# Nanobody variants against glycine cleavage system H protein

Target, glycine cleavage system H protein: MAEKEKLYFTNEHEWIEVISEDYVRIGISDYAVEQLGDVVFVELPAVNDTMKKEEGFATVESVKSSSDIYGPVEGTIVKVNDSLEDEPEKLNDAPFSAGWIVEVQVSGQLNTEEWMDAKTYDEFVSE

Starting nanobody (numbered sequentially along the chain): EVQLVESGGGLVQAGGSLRLFCAASGFTVDVAGVAWLRQAPGKRREWVADIYVKNVTRYADSVKDRFTISRDNAKNTVSLQMNSLKPEDTAIYFCARVRPSALRRSRGLDEAYNYWGQGTQVTVSS

The two are predicted to dock like this:
């Protein structure tokens, strides 16, 4: 997937698309969705909510389990994928495209050094 | 097979320092999460620090600014430098490999860690 190779990944299985120096799109990886199973509900944040690093900003519920999604950046949520309210299975079907969750206006300087590229991430989740 | 072997424990006076080592085999510490945990007498095993891919590190509040976790990729080891030791740091210290599927928050020990070392005793005298 060409789009996956342009993404960064966290140790918590979030992906980050860097749109500009202070603007990112965030979702969860195909590996994370595989571990969750069939997604039945996504608890989304509101536009203008503050994202803080390592704090939960959304919750994904599947038939097997429930998991929080943690903020990889500090900033303001400026866009939310409202379609996930009606079609949560977009996380299963297209985690890197239709399954995006939020877009964030980053506060301060964006630092990508703590994030993995796609190749490193694939090694991380290989077992 | 995956193995983790701790070393470097011992008896030390309060205010002293120790360095623990976790030698890994069967996997590469460079692309894995590795944690240190400890178990004091009569208490549950508790998380101390971890190091993840890209040297992302976390510390329990009780050890922050006194302990430093690091890794040596050439030797395939993770170490825990423990400074300003206190009697309450007395415990058996374990290293463990973090499951890739584990989220860093809100996990039981069996769900978070798939391999454990046998532990090394640290005793801090007053």
């Amino acid at each position: 997937m060409a789009e996956k190779e342009k993404l960064y990944f966290t140790n918590e299985h979030e992906w980050i698309e860097v749109i500009s120096e202070d603007y990112v799109r965030i979702g969860i990886s195909d590996y994370a969705v595989e571990q969750l199973g069939d997604v039945v509900f996504v608890e989304l944040p509101a536009v203008n909510d503050t994202m803080k690093k390592e704090e939960g900003f959304a919750t994904v519920e599947s038939v097997k389990s429930s998991s929080d999604i943690y903020g990889p950046v500090e900033g303001t949520i400026v866009k939310v994928n409202d379609s996930l309210e009606d079609e949560p299975e977009k996380l299963n079907d297209a985690p890197f495209s239709a399954g995006w969750i939020v877009e964030v206006q980053v506060s301060g300087q964006l630092n990508t050094e703590e994030w993995m590229d796609a190749k490193t991430y694939d090694e991380f989740v290989s077992e | 097979e995956v193995q983790l072997v701790e070393s470097g424990g011992g008896l030390v006076q309060a205010g002293g320092s120790l360095r623990l080592f976790c030698a890994a085999s069967g996997f590469t510490v460079d692309v894995a999460g590795v944690a240190w945990l400890r178990q004091a007498p009569g208490k549950r095993r508790e998380w101390v620090a971890d190091i993840y891919v890209k040297n992302v590190t976390r510390y329990a509040d009780s050890v922050k600014d006194r302990f430093t976790i690091s890794r040596d990729n050439a030797k395939n080891t993770v170490s825990l430098q423990m400074n300003s030791l206190k009697p309450e740091d007395t415990a058996i210290y374990f290293c463990a490999r973090v499951r890739p599927s584990a989220l860093r928050r809100s996990r039981g020990l069996d769900e978070a860690y798939n391999y454990w070392g046998q532990g090394t005793q640290v005793t801090v005298s007053s």

Every structure and effect on binding described here was computed from a predicted model of the interface, and none was measured.

## 1. R58Y+L103F

Predicted binding was stronger with R58Y in CDR2 and L103F in CDR3, and both mutations were carried forward. The nanobody's R58 had made no consistent contact, whereas Y58 lay against the target's E54 and hydrogen-bonded to it. At position 103, leucine had rested on target E12, and phenylalanine met target H13 instead. Tyrosine offers a glutamate both a hydroxyl donor and a ring to rest on, a plausible source of the gain, but this variant did not separate the two mutations.

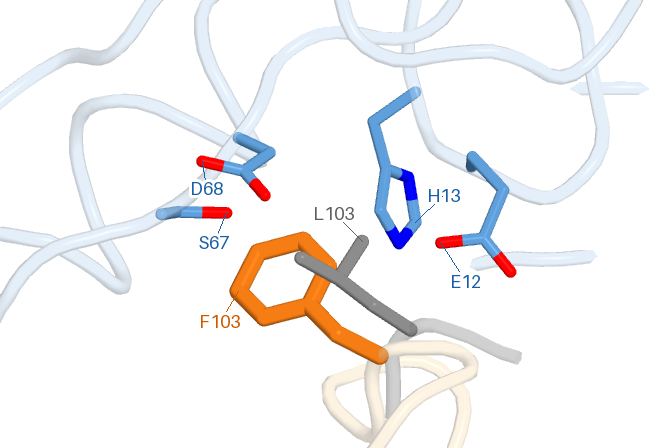
L103F, with the old side chain in gray, the new one in orange and target residues E12, H13, S67 and D68 in blue. Throughout, dashed lines are the polar contacts of just the one model drawn; only those that persist from model to model count as bonds in the text.

## 2. Y52T

The CDR2 mutation Y52T was predicted to destabilize the complex severely relative to the best design so far, and it was dropped. Y52 had packed against the target's N11. With threonine, the nanobody could not be placed reliably, so there were no new contacts to read. A short, branched side chain probably could not fill the space of the aromatic ring.

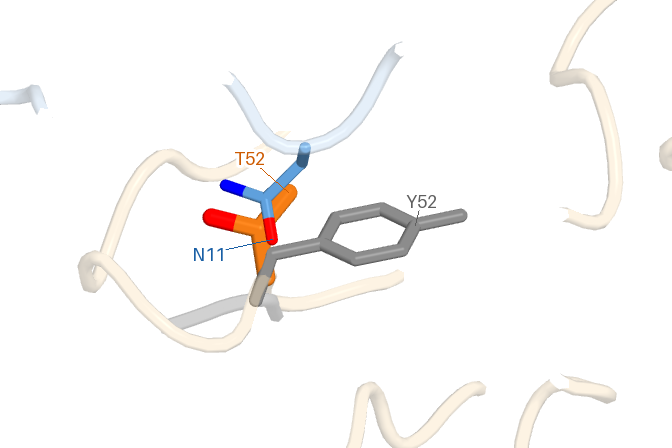
Y52T laid onto the earlier design's pose, beside target N11.

## 3. S101L

With S101L in CDR3, the modelled interface deteriorated, so serine stayed. S101 had touched target Y31 and Q35 and formed a backbone hydrogen bond to Y31. Leucine exchanged these contacts for a backbone hydrogen bond to target H13. Elsewhere, the nanobody's F103 came away from H13, while its R97 gained a hydrogen bond to the backbone of target S126. The larger side chain seemed to shift the loop into a poorer fit.

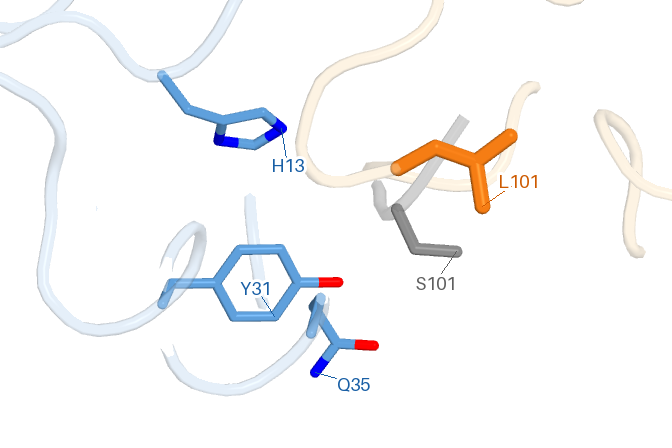
S101L with target H13, Y31 and Q35.

## 4. V31N+K54N

Combining V31N in CDR1 with K54N in CDR2 left predicted binding about the same, and neither was kept. N31 lay against target E123, as valine had. The nanobody's K54 had stretched across target E114, W115 and M116, while N54 packed only against E114 but hydrogen-bonded to the W115 backbone. The nanobody's V53 also lost its backbone hydrogen bond to target N11. Gains and losses may have cancelled, although the individual effects were unresolved.

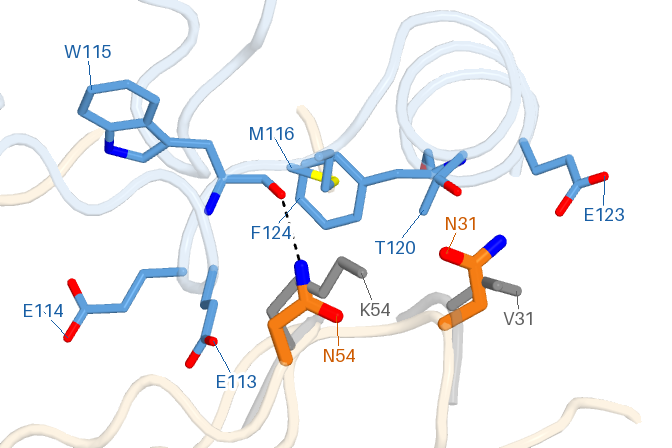
V31N and K54N with target residues including E114, W115, M116 and E123.

## 5. K54Q

The CDR2 variant K54Q was expected to bind about as well as the best design so far, which retained its lysine. Glutamine preserved the contact with target E114 and gave up those with W115 and M116. Together with the asparagine variant, this suggested that neither lysine's charge nor its full reach mattered much, despite the neighboring glutamate.

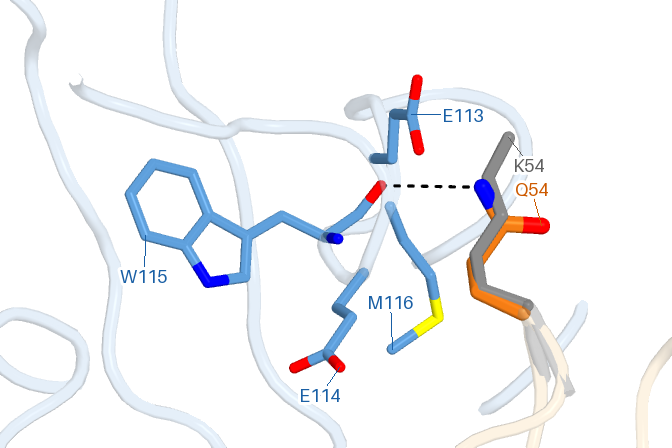
K54Q alongside target E113, E114, W115 and M116.

## 6. G33W+P100I

Predicted binding became far weaker with G33W in CDR1 and P100I in CDR3, and the pair was discarded. G33 had only grazed target F124. P100 had nestled against target Y31, V125 and E127, with a backbone hydrogen bond to H13. No dependable binding arrangement emerged for the variant. Tryptophan may have crowded the interface, or isoleucine may have reshaped the loop, and the result could not distinguish these explanations.

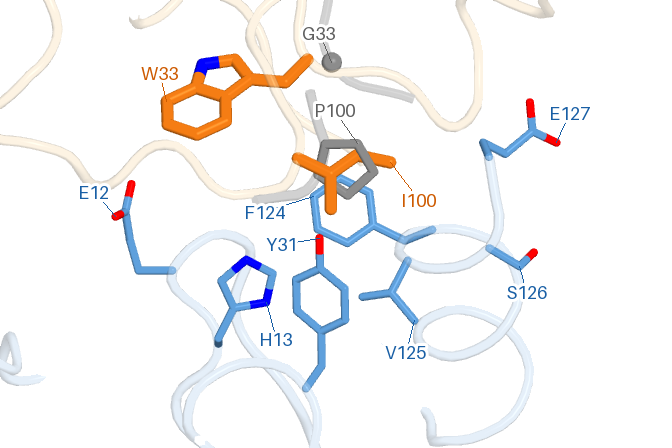
G33W and P100I with target residues including H13, Y31, F124, V125 and E127.

## 7. S101G

S101G in CDR3 made no appreciable difference to the predicted stability of the complex and was not adopted. Glycine kept the backbone hydrogen bond to target Y31 but lost serine's packing against Y31 and Q35. The nanobody's Y52 picked up a contact with target F124. Since glycine was tolerated and leucine was unfavorable, this position appeared to need a residue small enough to preserve the backbone bond.

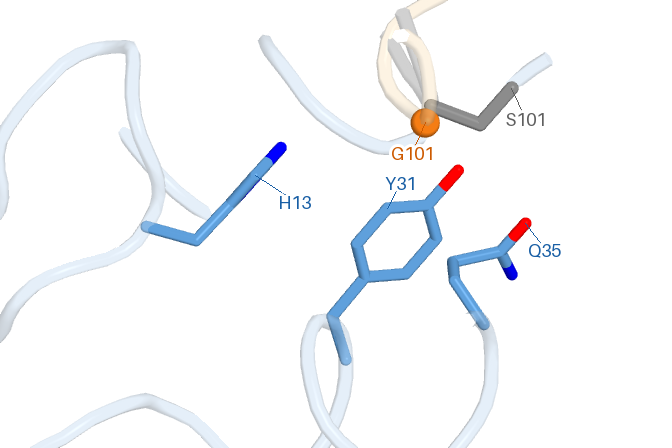
S101G near target H13, Y31 and Q35.

## 8. V53N

The modelled interface was neither better nor worse with V53N in CDR2, and valine remained. V53 had contacted target M116 and F124 and made a backbone hydrogen bond to N11, of which asparagine retained only the M116 contact. On the nanobody, Y52 gained packing against target F124, K54 lost its contact with M116, and Y58 lost its hydrogen bond to target E54. The contacts did not readily explain why these losses cost so little.

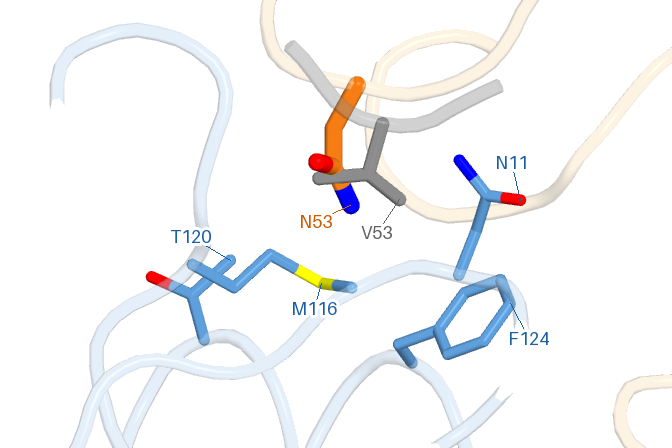
V53N among target N11, M116, T120 and F124.

## 9. V56Q+P100V

A nanobody carrying V56Q in CDR2 and P100V in CDR3 was expected to be a much weaker binder, and both mutations were set aside. V56 had rested on target E114, and P100 had engaged target H13, Y31, V125 and E127. The variant's position on the target was too uncertain to assign contacts. Suspicion again fell on the loss of proline, though V56Q could also have contributed.

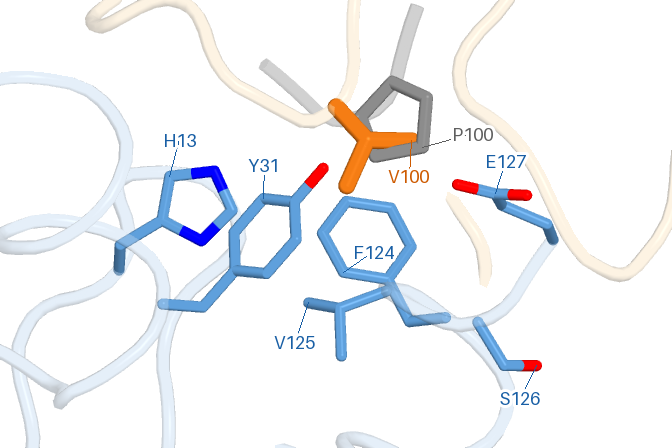
P100V with target H13, Y31 and F124 through E127.

## 10. N114Q

Predicted binding was essentially unchanged by N114Q in CDR3, which was not carried forward. The nanobody's N114 had hydrogen-bonded to target E127, while the longer glutamine only brushed that residue. The bond was apparently worth little, as is common for polar contacts that compete with water.

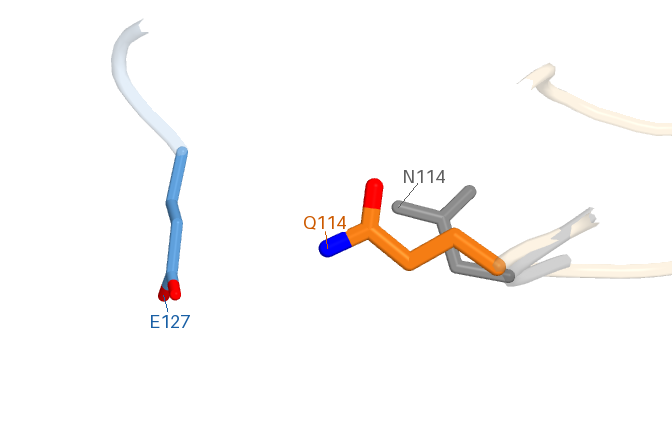
N114Q beside target E127.

## 11. P100D

On its own, P100D in CDR3 was predicted to destabilize the complex greatly, and proline was retained. In place of proline's backbone hydrogen bond to target H13 and its packing against Y31, V125 and E127, the model offered no trustworthy arrangement. Aspartate removed the ring that constrains the backbone and would have brought a negative charge close to target E127. Either could have accounted for the loss.

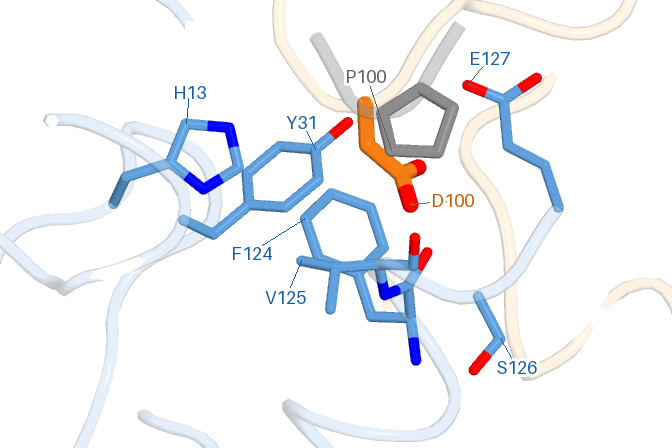
P100D laid onto the earlier design's pose, with target H13, Y31 and F124 through E127.

## 12. V53P

The modelled interface improved greatly with V53P in CDR2, and this variant became the best design so far. Proline kept valine's contacts with target M116 and F124 but lacked the backbone hydrogen bond to N11. The nanobody's neighboring Y52 also came to lie against F124.

That extra contact was unlikely to be the whole explanation, because it had appeared with S101G and V53N without benefit. Proline may have held CDR2 in a suitable shape while still giving the target's methionine and phenylalanine a nonpolar partner, a combination that neither valine nor asparagine offered.

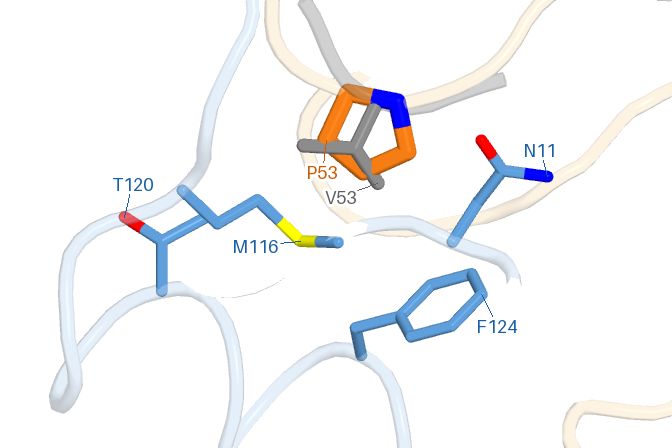
V53P with target N11, M116, T120 and F124.

## 13. R97N

R97N in CDR3 weakened predicted binding, so arginine stayed. R97 had formed a salt bridge with target E127 in the starting design, but it made only a glancing contact in the best design so far. Asparagine had no persistent contact with the target. Meanwhile, the nanobody's P100 gained packing against target F124, and its R104 lost a hydrogen bond to the backbone of target E54. Arginine may have acted indirectly, by supporting the loop or through longer-range attraction to this acidic surface.

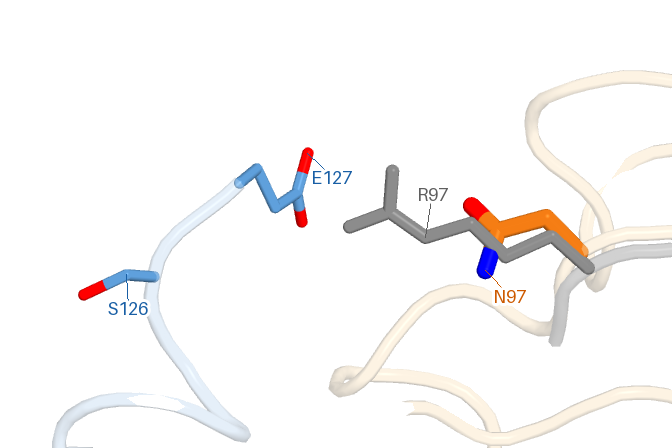
R97N near target S126 and E127.

## 14. F103G

F103G in CDR3 was predicted to stabilize the complex and was carried forward. Phenylalanine had leaned on target H13, whereas glycine scarcely reached target E12, and the nanobody's P100 gained a contact with target F124. Removing bulk or freeing the backbone may have let CDR3 settle more favorably. The result also hinted that R58Y had driven the gain in the first variant, although leucine and glycine were never compared directly.

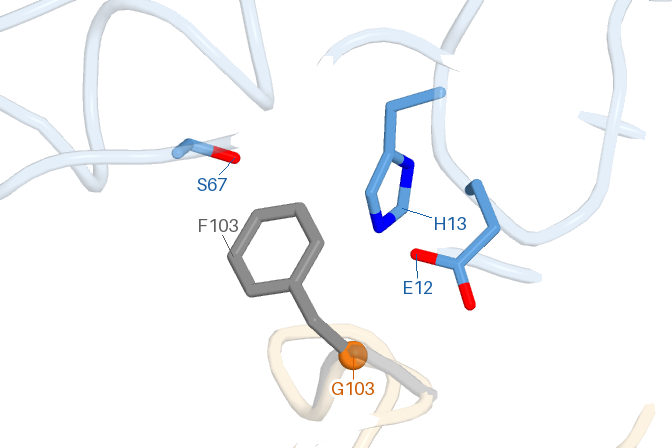
F103G with target E12, H13 and S67.

## 15. P100Q

With P100Q in CDR3, the modelled interface deteriorated sharply, and the mutation was rejected. Glutamine kept the backbone hydrogen bond to target H13 and the packing against V125 and E127, and it added a hydrogen bond to the S126 backbone. However, it lost proline's contacts with target Y31 and F124, and the nanobody's S101 no longer packed against Y31. A new polar bond apparently could not replace a compact, rigid ring seated against aromatic side chains.

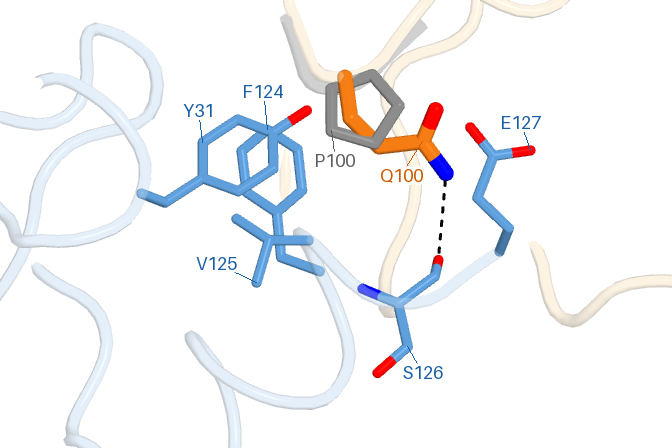
P100Q with target Y31 and F124 through E127.

## Final design

The best design overall differed from the start by V53P+R58Y+L103G and was expected to be a far stronger binder, with a confidently predicted interface.

Final sequence: EVQLVESGGGLVQAGGSLRLFCAASGFTVDVAGVAWLRQAPGKRREWVADIYPKNVTYYADSVKDRFTISRDNAKNTVSLQMNSLKPEDTAIYFCARVRPSAGRRSRGLDEAYNYWGQGTQVTVSS

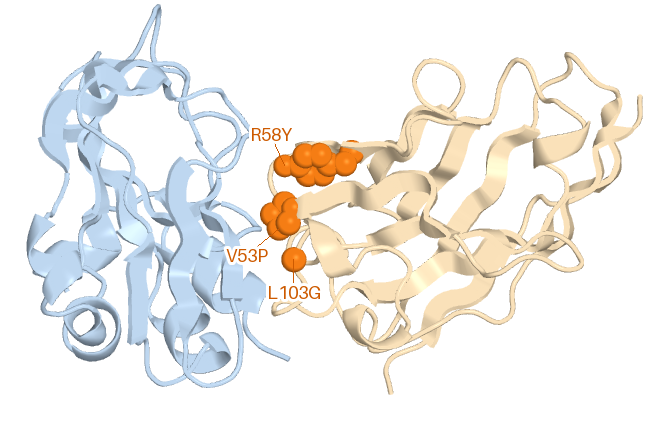
The whole final complex, with the target in pale blue, the nanobody in pale orange and the side chains that differ from the start as orange spheres.

## What the target wanted from a binder

The predictions favored rigid, nonpolar contacts around the target's F124. The nanobody's P53 met target M116 and F124, its aromatic Y52 spanned N11 and F124, and its P100 lay against Y31, F124, V125 and E127 while bonding to H13 through the backbone. Small residues suited the adjoining stretch of CDR3, with serine or glycine at 101 and glycine at 103.

Hydrogen-bond donors and positive charges matched the surrounding acidic surface. The nanobody's Y58 bonded to target E54, and arginine was preferred to asparagine at 97. In the final model, its R104 formed salt bridges with target E12 and E54, and its R105 with D68, although neither arginine was varied. Nanobody positions 31, 54 and 114 tolerated the amide side chains tried.

The predictions argued against shrinking Y52 to threonine, enlarging S101 to leucine and, most consistently, replacing P100, since every variant without that proline had far weaker predicted binding.